Designing a minibinder for the complement regulator-acquiring protein of Borreliella garinii

A long, mostly helical surface lined with isoleucine, leucine and aromatic side chains poses a double problem. A binder has to shield those oily groups from water while accommodating the amides, hydroxyls and charges scattered among them. Here the surface belongs to the complement regulator-acquiring protein of Borreliella garinii, and the binder is an 89-residue minibinder that lays two helices against it.

Target sequence: EKLKDIKNKINKILAMQQQWIKNIDKIIITYNSNKDLQNNIEEFEAYLRTTYDNILAPDSSEIYDLMIEIGKDLQENL

Starting binder: MSYKEKEKKFKKIKMFKALAGAFEFLNDILDKVLDILDSKDFTKEDLKEVKELLDLYIKFMKALPDVDSPEEMLKKINEYAKEFEKIVN

The predicted pose of the binder on its target:
């Protein structure tokens, strides 16, 4: 039962990281297909600022909090 | 667009690629932890391995903000991948 809760927390972290990877891939694809971004540094930087906020929508502090809970759960289970 | 601005933009794209690689490696660590936790014969040695893998995860995750270049990121991934192999082998 506690082992299931640990697995659920790990899967939550995996999902957050998978979403971060997908968002990074979209940045690269968008840059490679958009001549305006390639040719205008100010436009590229504006795009990154907007997209950066969306990439960090899951806060890395949530991952650290989940890892602390996992450590406690492992210690209590065993 | 100046040569310097082109280099700066190119380096940012390489850094994003390296960052995605870093998150893929972090996923590999957690996938291994899940595999161990799913085993039917979960042992005390398996618990020690899980704790070592989670410690490696935290250490790598905490190092990411201090990495200044895509080359440095890839080197760090390789170094931690060697530690990962020592833990699981």
């Amino acid at each position: 039962e506690k082992l299931k809760d640990i697995k659920n927390k790990i899967n939550k972290i995996l999902a957050m990281q998978q979403q971060w990877i997908k968002n990074i891939d979209k940045i690269i694809i968008t840059y490679n297909s958009n001549k305006d971004l390639q040719n205008n540094i100010e436009e590229f930087e504006a795009y990154l600022r907007t997209t950066y906020d969306n990439i960090l929508a899951p806060d890395s502090s949530e991952i650290y909090d989940l890892m602390i809970e996992i450590g406690k759960d492992l210690q209590e289970n065993l | 667009m100046s040569y310097k601005e082109k280099e700066k933009k190119f380096k940012k794209i390489k850094m994003f690629k390296a960052l995605a690689g870093a998150f893929e490696f972090l996923n590999d660590i957690l996938d291994k932890v899940l595999d161990i936790l799913d085993s039917k014969d979960f042992t005390k040695e398996d618990l020690k391995e899980v704790k070592e893998l989670l410690d490696l995860y935290i250490k790598f995750m905490k190092a990411l903000p201090d990495v200044d270049s895509p080359e440095e990121m890839l080197k760090k991934i390789n170094e931690y991948a060697k530690e990962f192999e020592k833990i699981v082998n």

Every complex described here is a computed model, and every outcome is a prediction rather than a measurement. Each round makes replacements in the incumbent, the best design so far, which at first is the starting binder.

Round 1. Following Glu24Tyr and Leu47Tyr, how does the binder compare with the incumbent? It is predicted to bind worse. In the incumbent, Glu24 rests against target Ile21, and Leu47 against target Leu74 and Leu78. The tyrosines may be too bulky there, but the variant cannot be placed reliably on the target, so their contacts are unknown. Neither is kept.

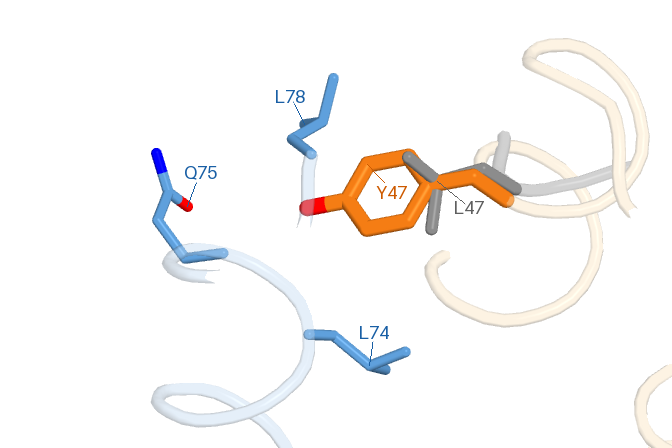
Leu47Tyr beside target Leu74, Gln75 and Leu78, with the old side chain gray, the new one orange and target residues blue. Dashes in these pictures mark polar contacts in a single prediction; some don't hold up in repeat predictions, and the text doesn't count them.

Round 2. Do Ala20Val, Glu24Asp, Leu30Gln and Lys62Arg together favour binding or disfavour it? They strongly disfavour it in the prediction and are dropped. Binder Leu30 lies among target Ile10, Ile13 and Leu14, an oily patch that should suit a polar amide poorly. The other positions also touch the target, however, and no dependable complex emerges to separate their effects.

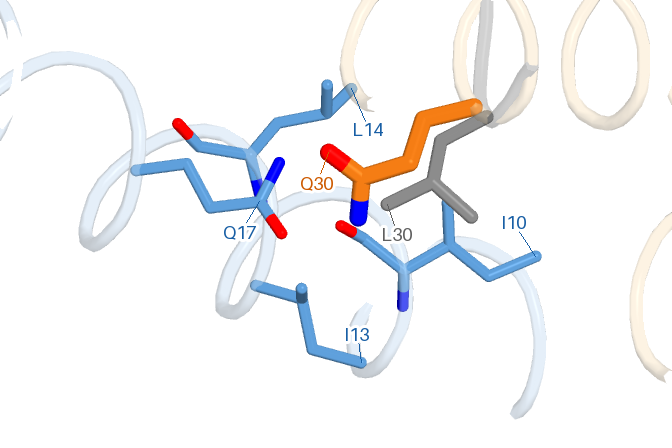
Leu30Gln, overlaid on the earlier design's pose, with target Ile10, Ile13, Leu14 and Gln17.

Round 3. True or false: with Glu5Val, Lys9Phe, Phe23Ile and Asp38Trp, the binder no longer binds as well as the incumbent? True, it is expected to bind less well, and the incumbent stays. The set removes the charge that pairs Asp38 with target Lys7, and the Phe23 ring that covers target Trp20, Ile21 and Ile24. Either loss could matter, as could the changes near target Ile41, but the new arrangement is uncertain.

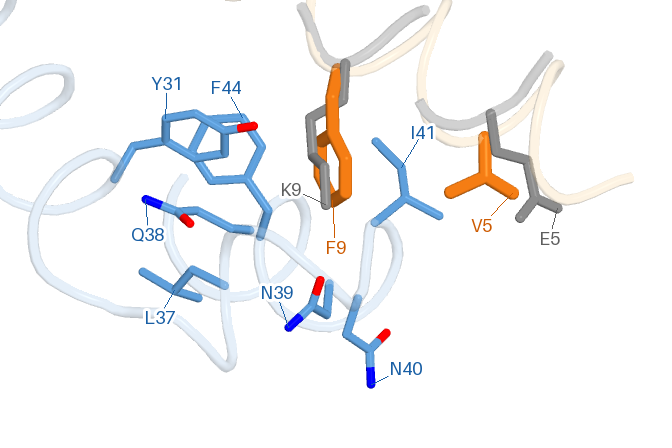
Lys9Phe and Glu5Val near target Tyr31, Gln38, Ile41 and Phe44.

Round 4. Is the variant with Asp31Met and Leu34Asp expected to keep, gain or lose binding? It is likely to lose a great deal, and is set aside. Binder Asp31 only grazes target Leu14, whereas Leu34 leans on target Lys7 and Ile10. The cost of burying a carboxylate beside that isoleucine is a plausible cause, though there is no trustworthy structure to confirm it.

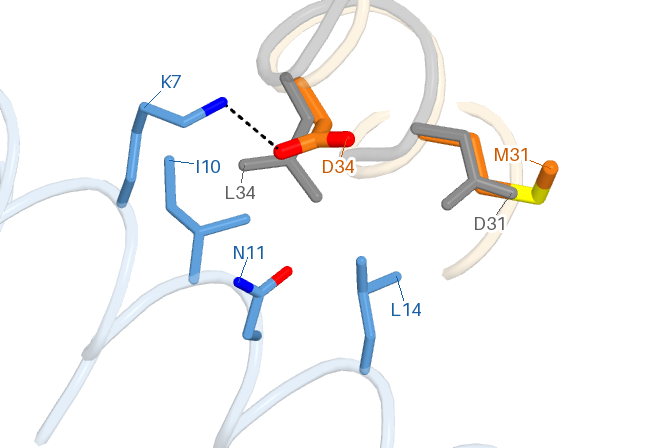
Leu34Asp and Asp31Met with target Lys7, Ile10, Asn11 and Leu14.

Round 5. How does binding compare with the incumbent's after Asn27Pro and Leu34Val? It is computed to be far worse, with no clear binding mode, so neither stays. Binder Asn27 touches target Leu14 and hydrogen-bonds to target Gln17. Proline cannot make that side-chain bond and tends to disrupt a helix, while the shorter valine may fall short of target Ile10.

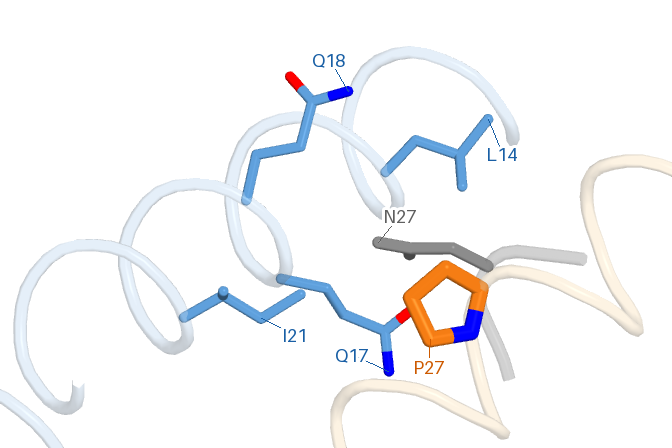
Asn27Pro facing target Leu14, Gln17, Gln18 and Ile21.

Round 6. Does pairing Leu34Ser with Lys62Arg favour binding or disfavour it? It heavily disfavours predicted binding, and the incumbent stands. Small, polar serine probably cannot cover target Ile10 as leucine does. Binder Lys62 lies along target Tyr64, and with the variant's placement unresolved, the arginine may share the blame.

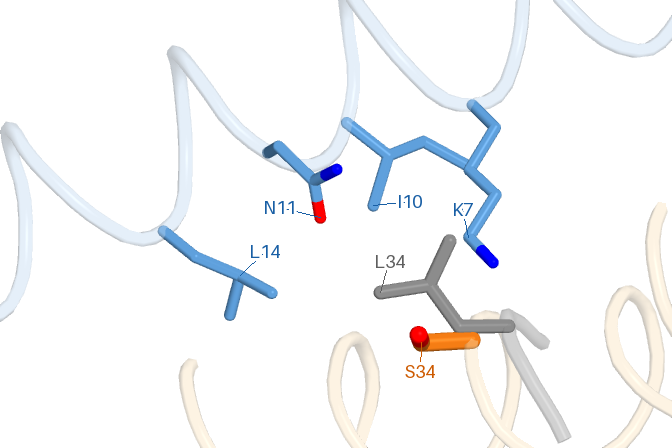
Leu34Ser next to target Lys7, Ile10, Asn11 and Leu14.

Round 7. True or false: Glu5Met with Tyr57Leu leaves the binder weaker than the incumbent? True, it is predicted to be far weaker, and both are discarded. Binder Tyr57 hydrogen-bonds to target Gln17 and sits against target Ile63 and Met67. Leucine offers no polar group for that bond, a possible cause of the loss. The model is too uncertain to show how methionine meets target Ile41.

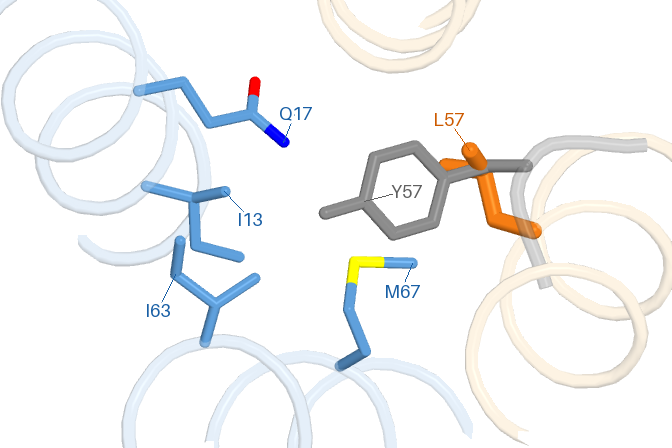
Tyr57Leu among target Ile13, Gln17, Ile63 and Met67.

Round 8. Should we expect the Phe23Trp and Asn27Tyr variant to keep, gain or lose binding? It is likely to lose binding, so it goes no further. These positions lie a helical turn apart, facing target Trp20 and Gln17 respectively. Enlarging both may crowd the interface and break the asparagine's hydrogen bond, although no firm geometry is available.

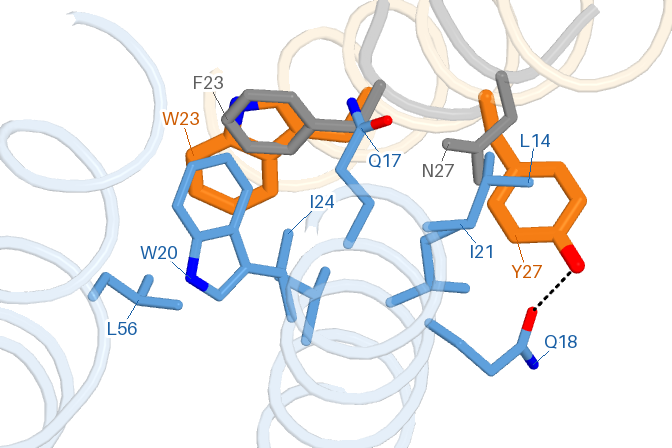
Phe23Trp and Asn27Tyr opposite target Leu14, Gln17, Trp20, Ile21 and Ile24.

Round 9. Following Phe16Trp and Leu54Glu, how does the binder measure up to the incumbent? It is modelled as binding worse, without a settled position on the target, and is rejected. Binder Phe16 nestles against target Ile24, Ile27 and Leu48, where the larger indole may fit awkwardly. Binder Leu54 meets target Met67, a nonpolar neighbour with little to offer glutamate.

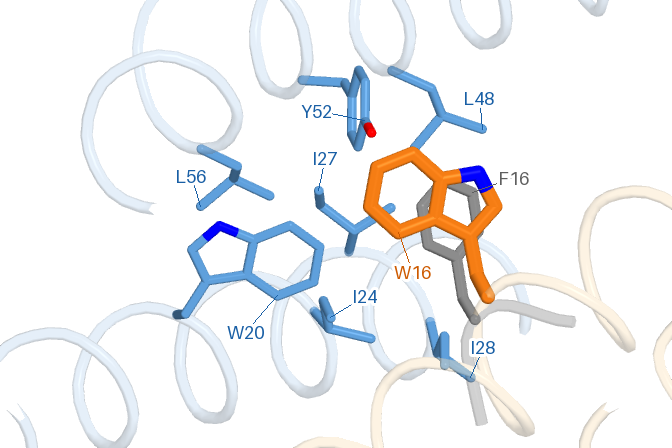
Phe16Trp with target Ile24, Ile27, Leu48 and Leu56.

Round 10. Do Tyr57Phe and Lys62Arg favour binding or disfavour it? They are predicted to disfavour it, and neither is adopted. Phenylalanine keeps the ring but lacks the hydroxyl, suggesting that the hydrogen bond to target Gln17 matters. That remains an inference, since the modelled complex is unreliable and the lysine beside target Tyr64 changes too.

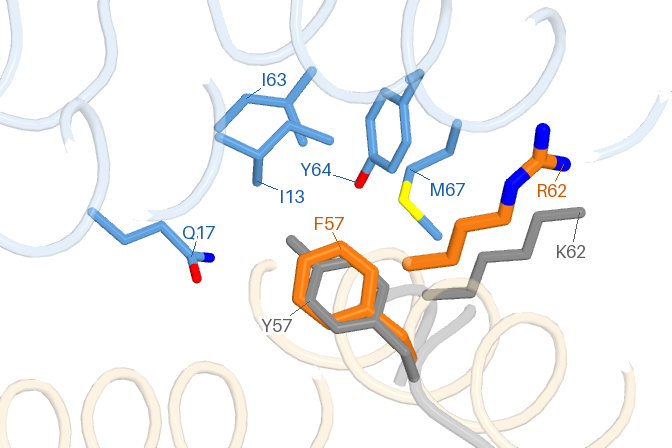
Tyr57Phe and Lys62Arg near target Gln17, Ile63, Tyr64 and Met67.

Round 11. True or false: with Asp31Gly and Asp38Lys, the binder no longer matches the incumbent? True, its computed binding is much poorer, and the incumbent remains. The replacement at 38 swaps the salt-bridge partner of target Lys7 for a like charge, and glycine may loosen the binder's first helix. No convincing complex is found that could tell these effects apart.

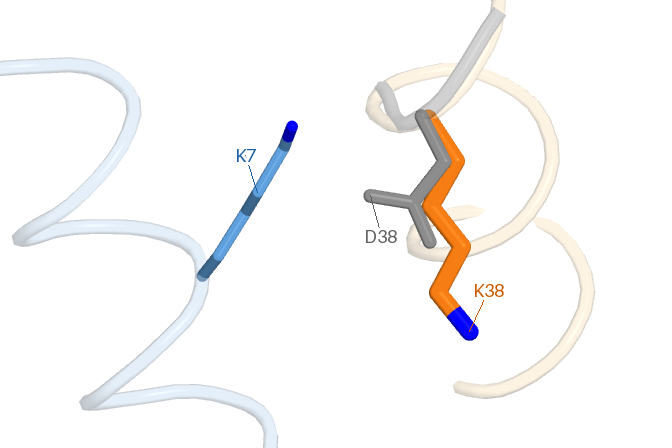
Asp38Lys opposite target Lys7.

Round 12. Would a variant carrying Lys9Val and Leu30Val be expected to keep, gain or lose binding? A loss is likely, so both are dropped. Binder Lys9 stretches across target Tyr31, Gln38, Ile41 and Phe44, while Leu30 covers the patch around target Ile13. Valine is shorter than either and less suited to helices, which may explain the result, though its contacts cannot be assigned.

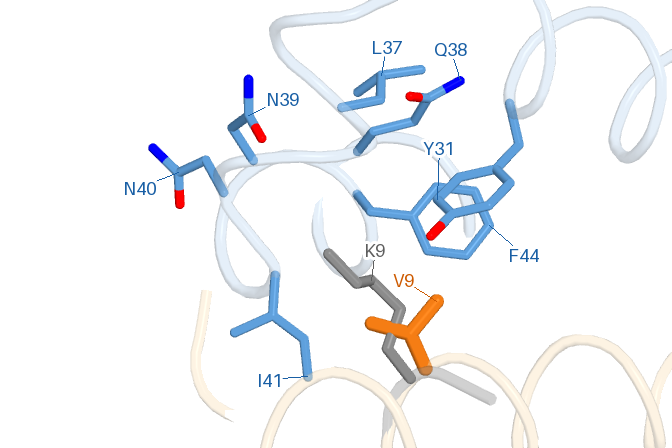
Lys9Val beside target Tyr31, Gln38, Ile41 and Phe44.

Round 13. Following Met1Gln and Lys9Met, how does the binder compare with the incumbent? It is predicted to bind far better and becomes the new incumbent. Met9 gives up lysine's hydrogen bond to the backbone of target Gln38, but still touches Tyr31, Gln38, Ile41 and Phe44 and adds Asn40. A long, flexible, uncharged chain plausibly suits this largely nonpolar pocket. Gln1 loses methionine's contact with target Asn39 and finds no lasting partner, though its share in the outcome is not isolated. Elsewhere, binder Phe16 reaches target Leu56 and binder Phe23 reaches target Pro58. A backbone hydrogen bond forms between binder Lys62 and target Tyr64, while one between binder Leu37 and target Lys7 disappears.

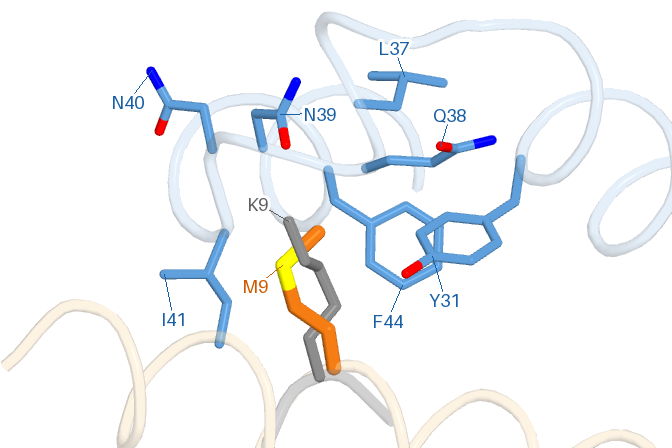
Lys9Met beside target Tyr31, Gln38, Asn40, Ile41 and Phe44.

Round 14. Do Phe23Trp, Leu34Arg, Leu37Phe and Leu47Glu favour binding or disfavour it? They disfavour it in the model and are not carried forward. Trp23 gains target Gln17, Ser60 and Ile63 but leaves Ile24 and Pro58. Arg34 trades target Lys7 and Ile10 for Leu14, and Glu47 keeps target Leu78 but loses Leu74. Phe37 adds target Ile6 and Ile10, yet putting charges in place of two interface leucines may outweigh that extra coverage.

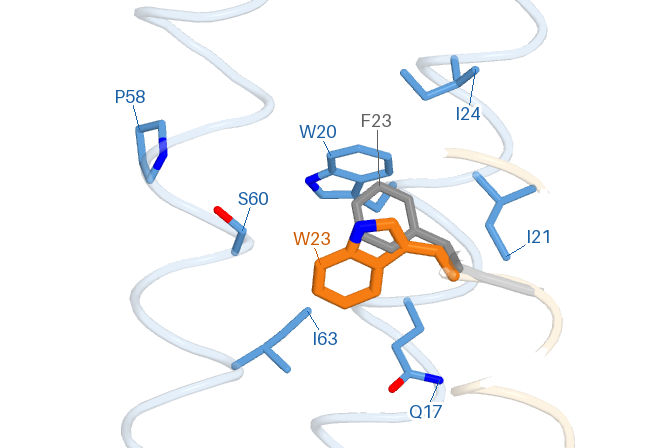
Phe23Trp among target Gln17, Trp20, Ile21, Ile24, Ser60 and Ile63.

Round 15. True or false: with Glu5Asp, Tyr57His, Ile58Thr and Pro65Glu, the binder no longer binds as well as the incumbent? False; it is predicted to bind better, and all four pass into the new incumbent. His57 loses target Ile63 but preserves the hydrogen bond to Gln17 and the contact with Met67. Thr58 shifts from target Met67 to Tyr64, and Glu65 hydrogen-bonds to that tyrosine, where proline has no consistent contact. Asp5 stays against target Ile41, and binder Lys51 picks up target Leu74. Better engagement of Tyr64 may help, as may removing a proline from the second helix, but no single replacement can take the credit.

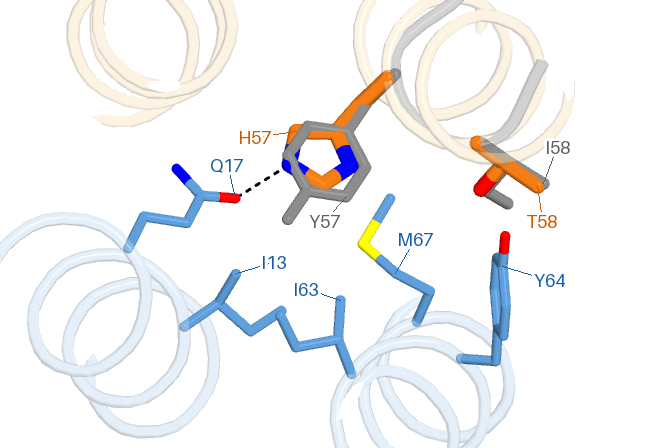
Tyr57His and Ile58Thr with target Gln17, Ile63, Tyr64 and Met67.

Round 16. Is binding expected to be kept, gained or lost with Met9Val, Phe16Trp, Leu26Ser and Asn27Ile? Some is likely to be lost, so the incumbent holds. Val9 touches target Phe44 but no longer Gln38 or Asn40, and Trp16 loses target Ile27, Leu48 and Leu56. Ile27 cannot hydrogen-bond to target Gln17, although Ser26 takes over that role. Binder Leu30 also parts from target Ile10, so a poorer fit along the first helix seems a reasonable reading.

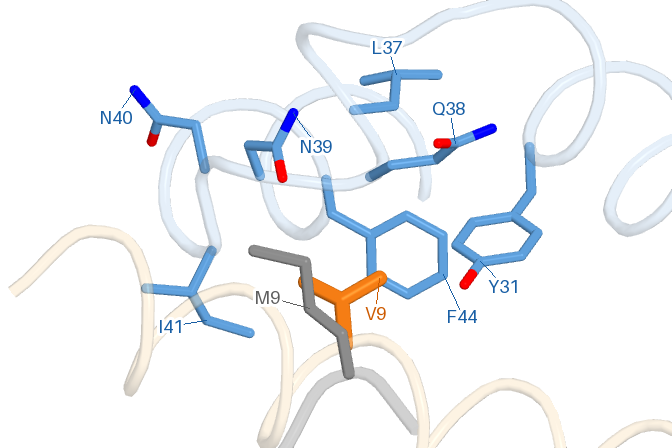
Met9Val near target Tyr31, Gln38, Asn40, Ile41 and Phe44.

Round 17. After Lys6His, Ile13Tyr, Ala20Ile and Phe23Gln, how does the binder compare with the incumbent? It is computed to bind worse, and the set is dropped. His6 lacks lysine's hydrogen bond to target Asn39, Tyr13 exchanges target Phe44 for Ile28, and Gln23 loses target Ile24. Ile20 keeps Ile24 but brings an oily group up to target Asp25. Mismatched polarity at binder positions 20 and 23 may contribute to the decline.

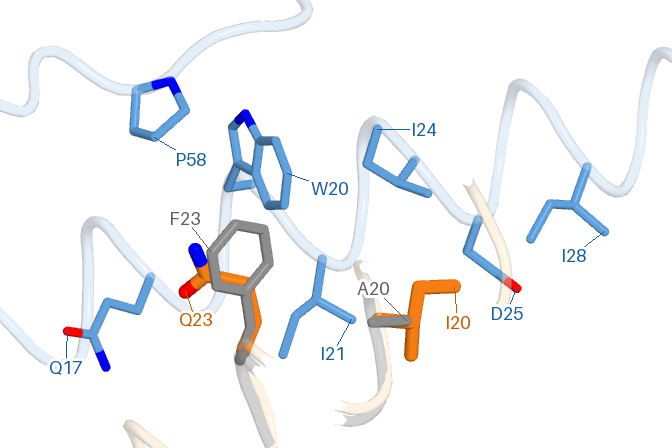
Phe23Gln and Ala20Ile facing target Trp20, Ile21, Ile24 and Asp25.

Round 18. Does Asn27Met with Val50Trp favour binding or disfavour it? It sharply disfavours predicted binding, leaving the incumbent in place. Methionine removes the amide that bonds to target Gln17, and tryptophan may be too large where valine meets target Leu74. Both ideas are tentative, because the variant has no well-defined bound arrangement.

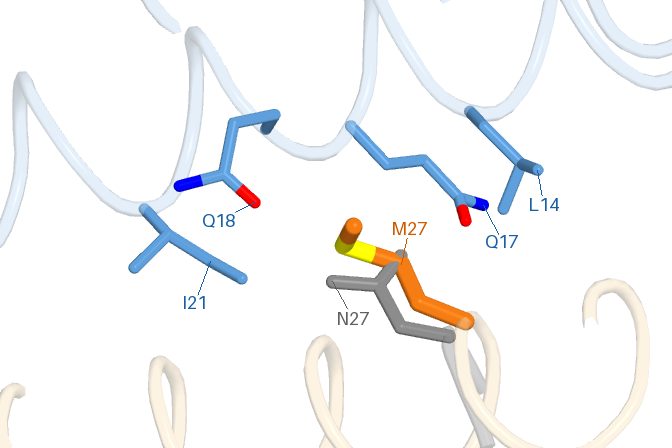
Asn27Met beside target Leu14, Gln17, Gln18 and Ile21.

The best design overall comes from round 15. It carries Met1Gln, Glu5Asp, Lys9Met, Tyr57His, Ile58Thr and Pro65Glu, has a confidently modelled interface, and is predicted to bind far better than the starting binder.

Final binder: QSYKDKEKMFKKIKMFKALAGAFEFLNDILDKVLDILDSKDFTKEDLKEVKELLDLHTKFMKALEDVDSPEEMLKKINEYAKEFEKIVN

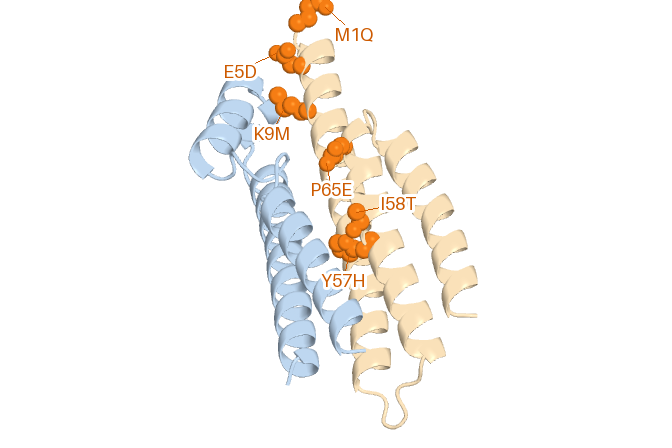
The whole final complex, with the target pale blue, the binder pale orange and side chains that differ from the start as orange spheres.

Because every round combines replacements, preferences at single positions are inferences. The predictions favour a continuous nonpolar face on the binder's first helix: flexible Met9 against target Tyr31 and Ile41, Ile13 by target Phe44, Phe16 and Phe23 flanking target Ile24, and Leu30 and Leu34 around target Ile10. On the second helix, Leu47, Val50 and Leu54 extend this face over target Leu78, Leu74 and Met67.

They also favour well-placed polar partners. Binder Asn27 and a hydrogen-bonding ring at 57, histidine or tyrosine, engage target Gln17. Binder Asp38 pairs with target Lys7, and binder Thr58 and Glu65 meet target Tyr64. The changes to avoid are those that accompany weaker predicted binding: polar or charged residues in place of the interface leucines, valine at 9, tryptophan at 16, 23 or 50, loss of the partners for target Gln17 or Lys7, and proline or glycine within the first helix.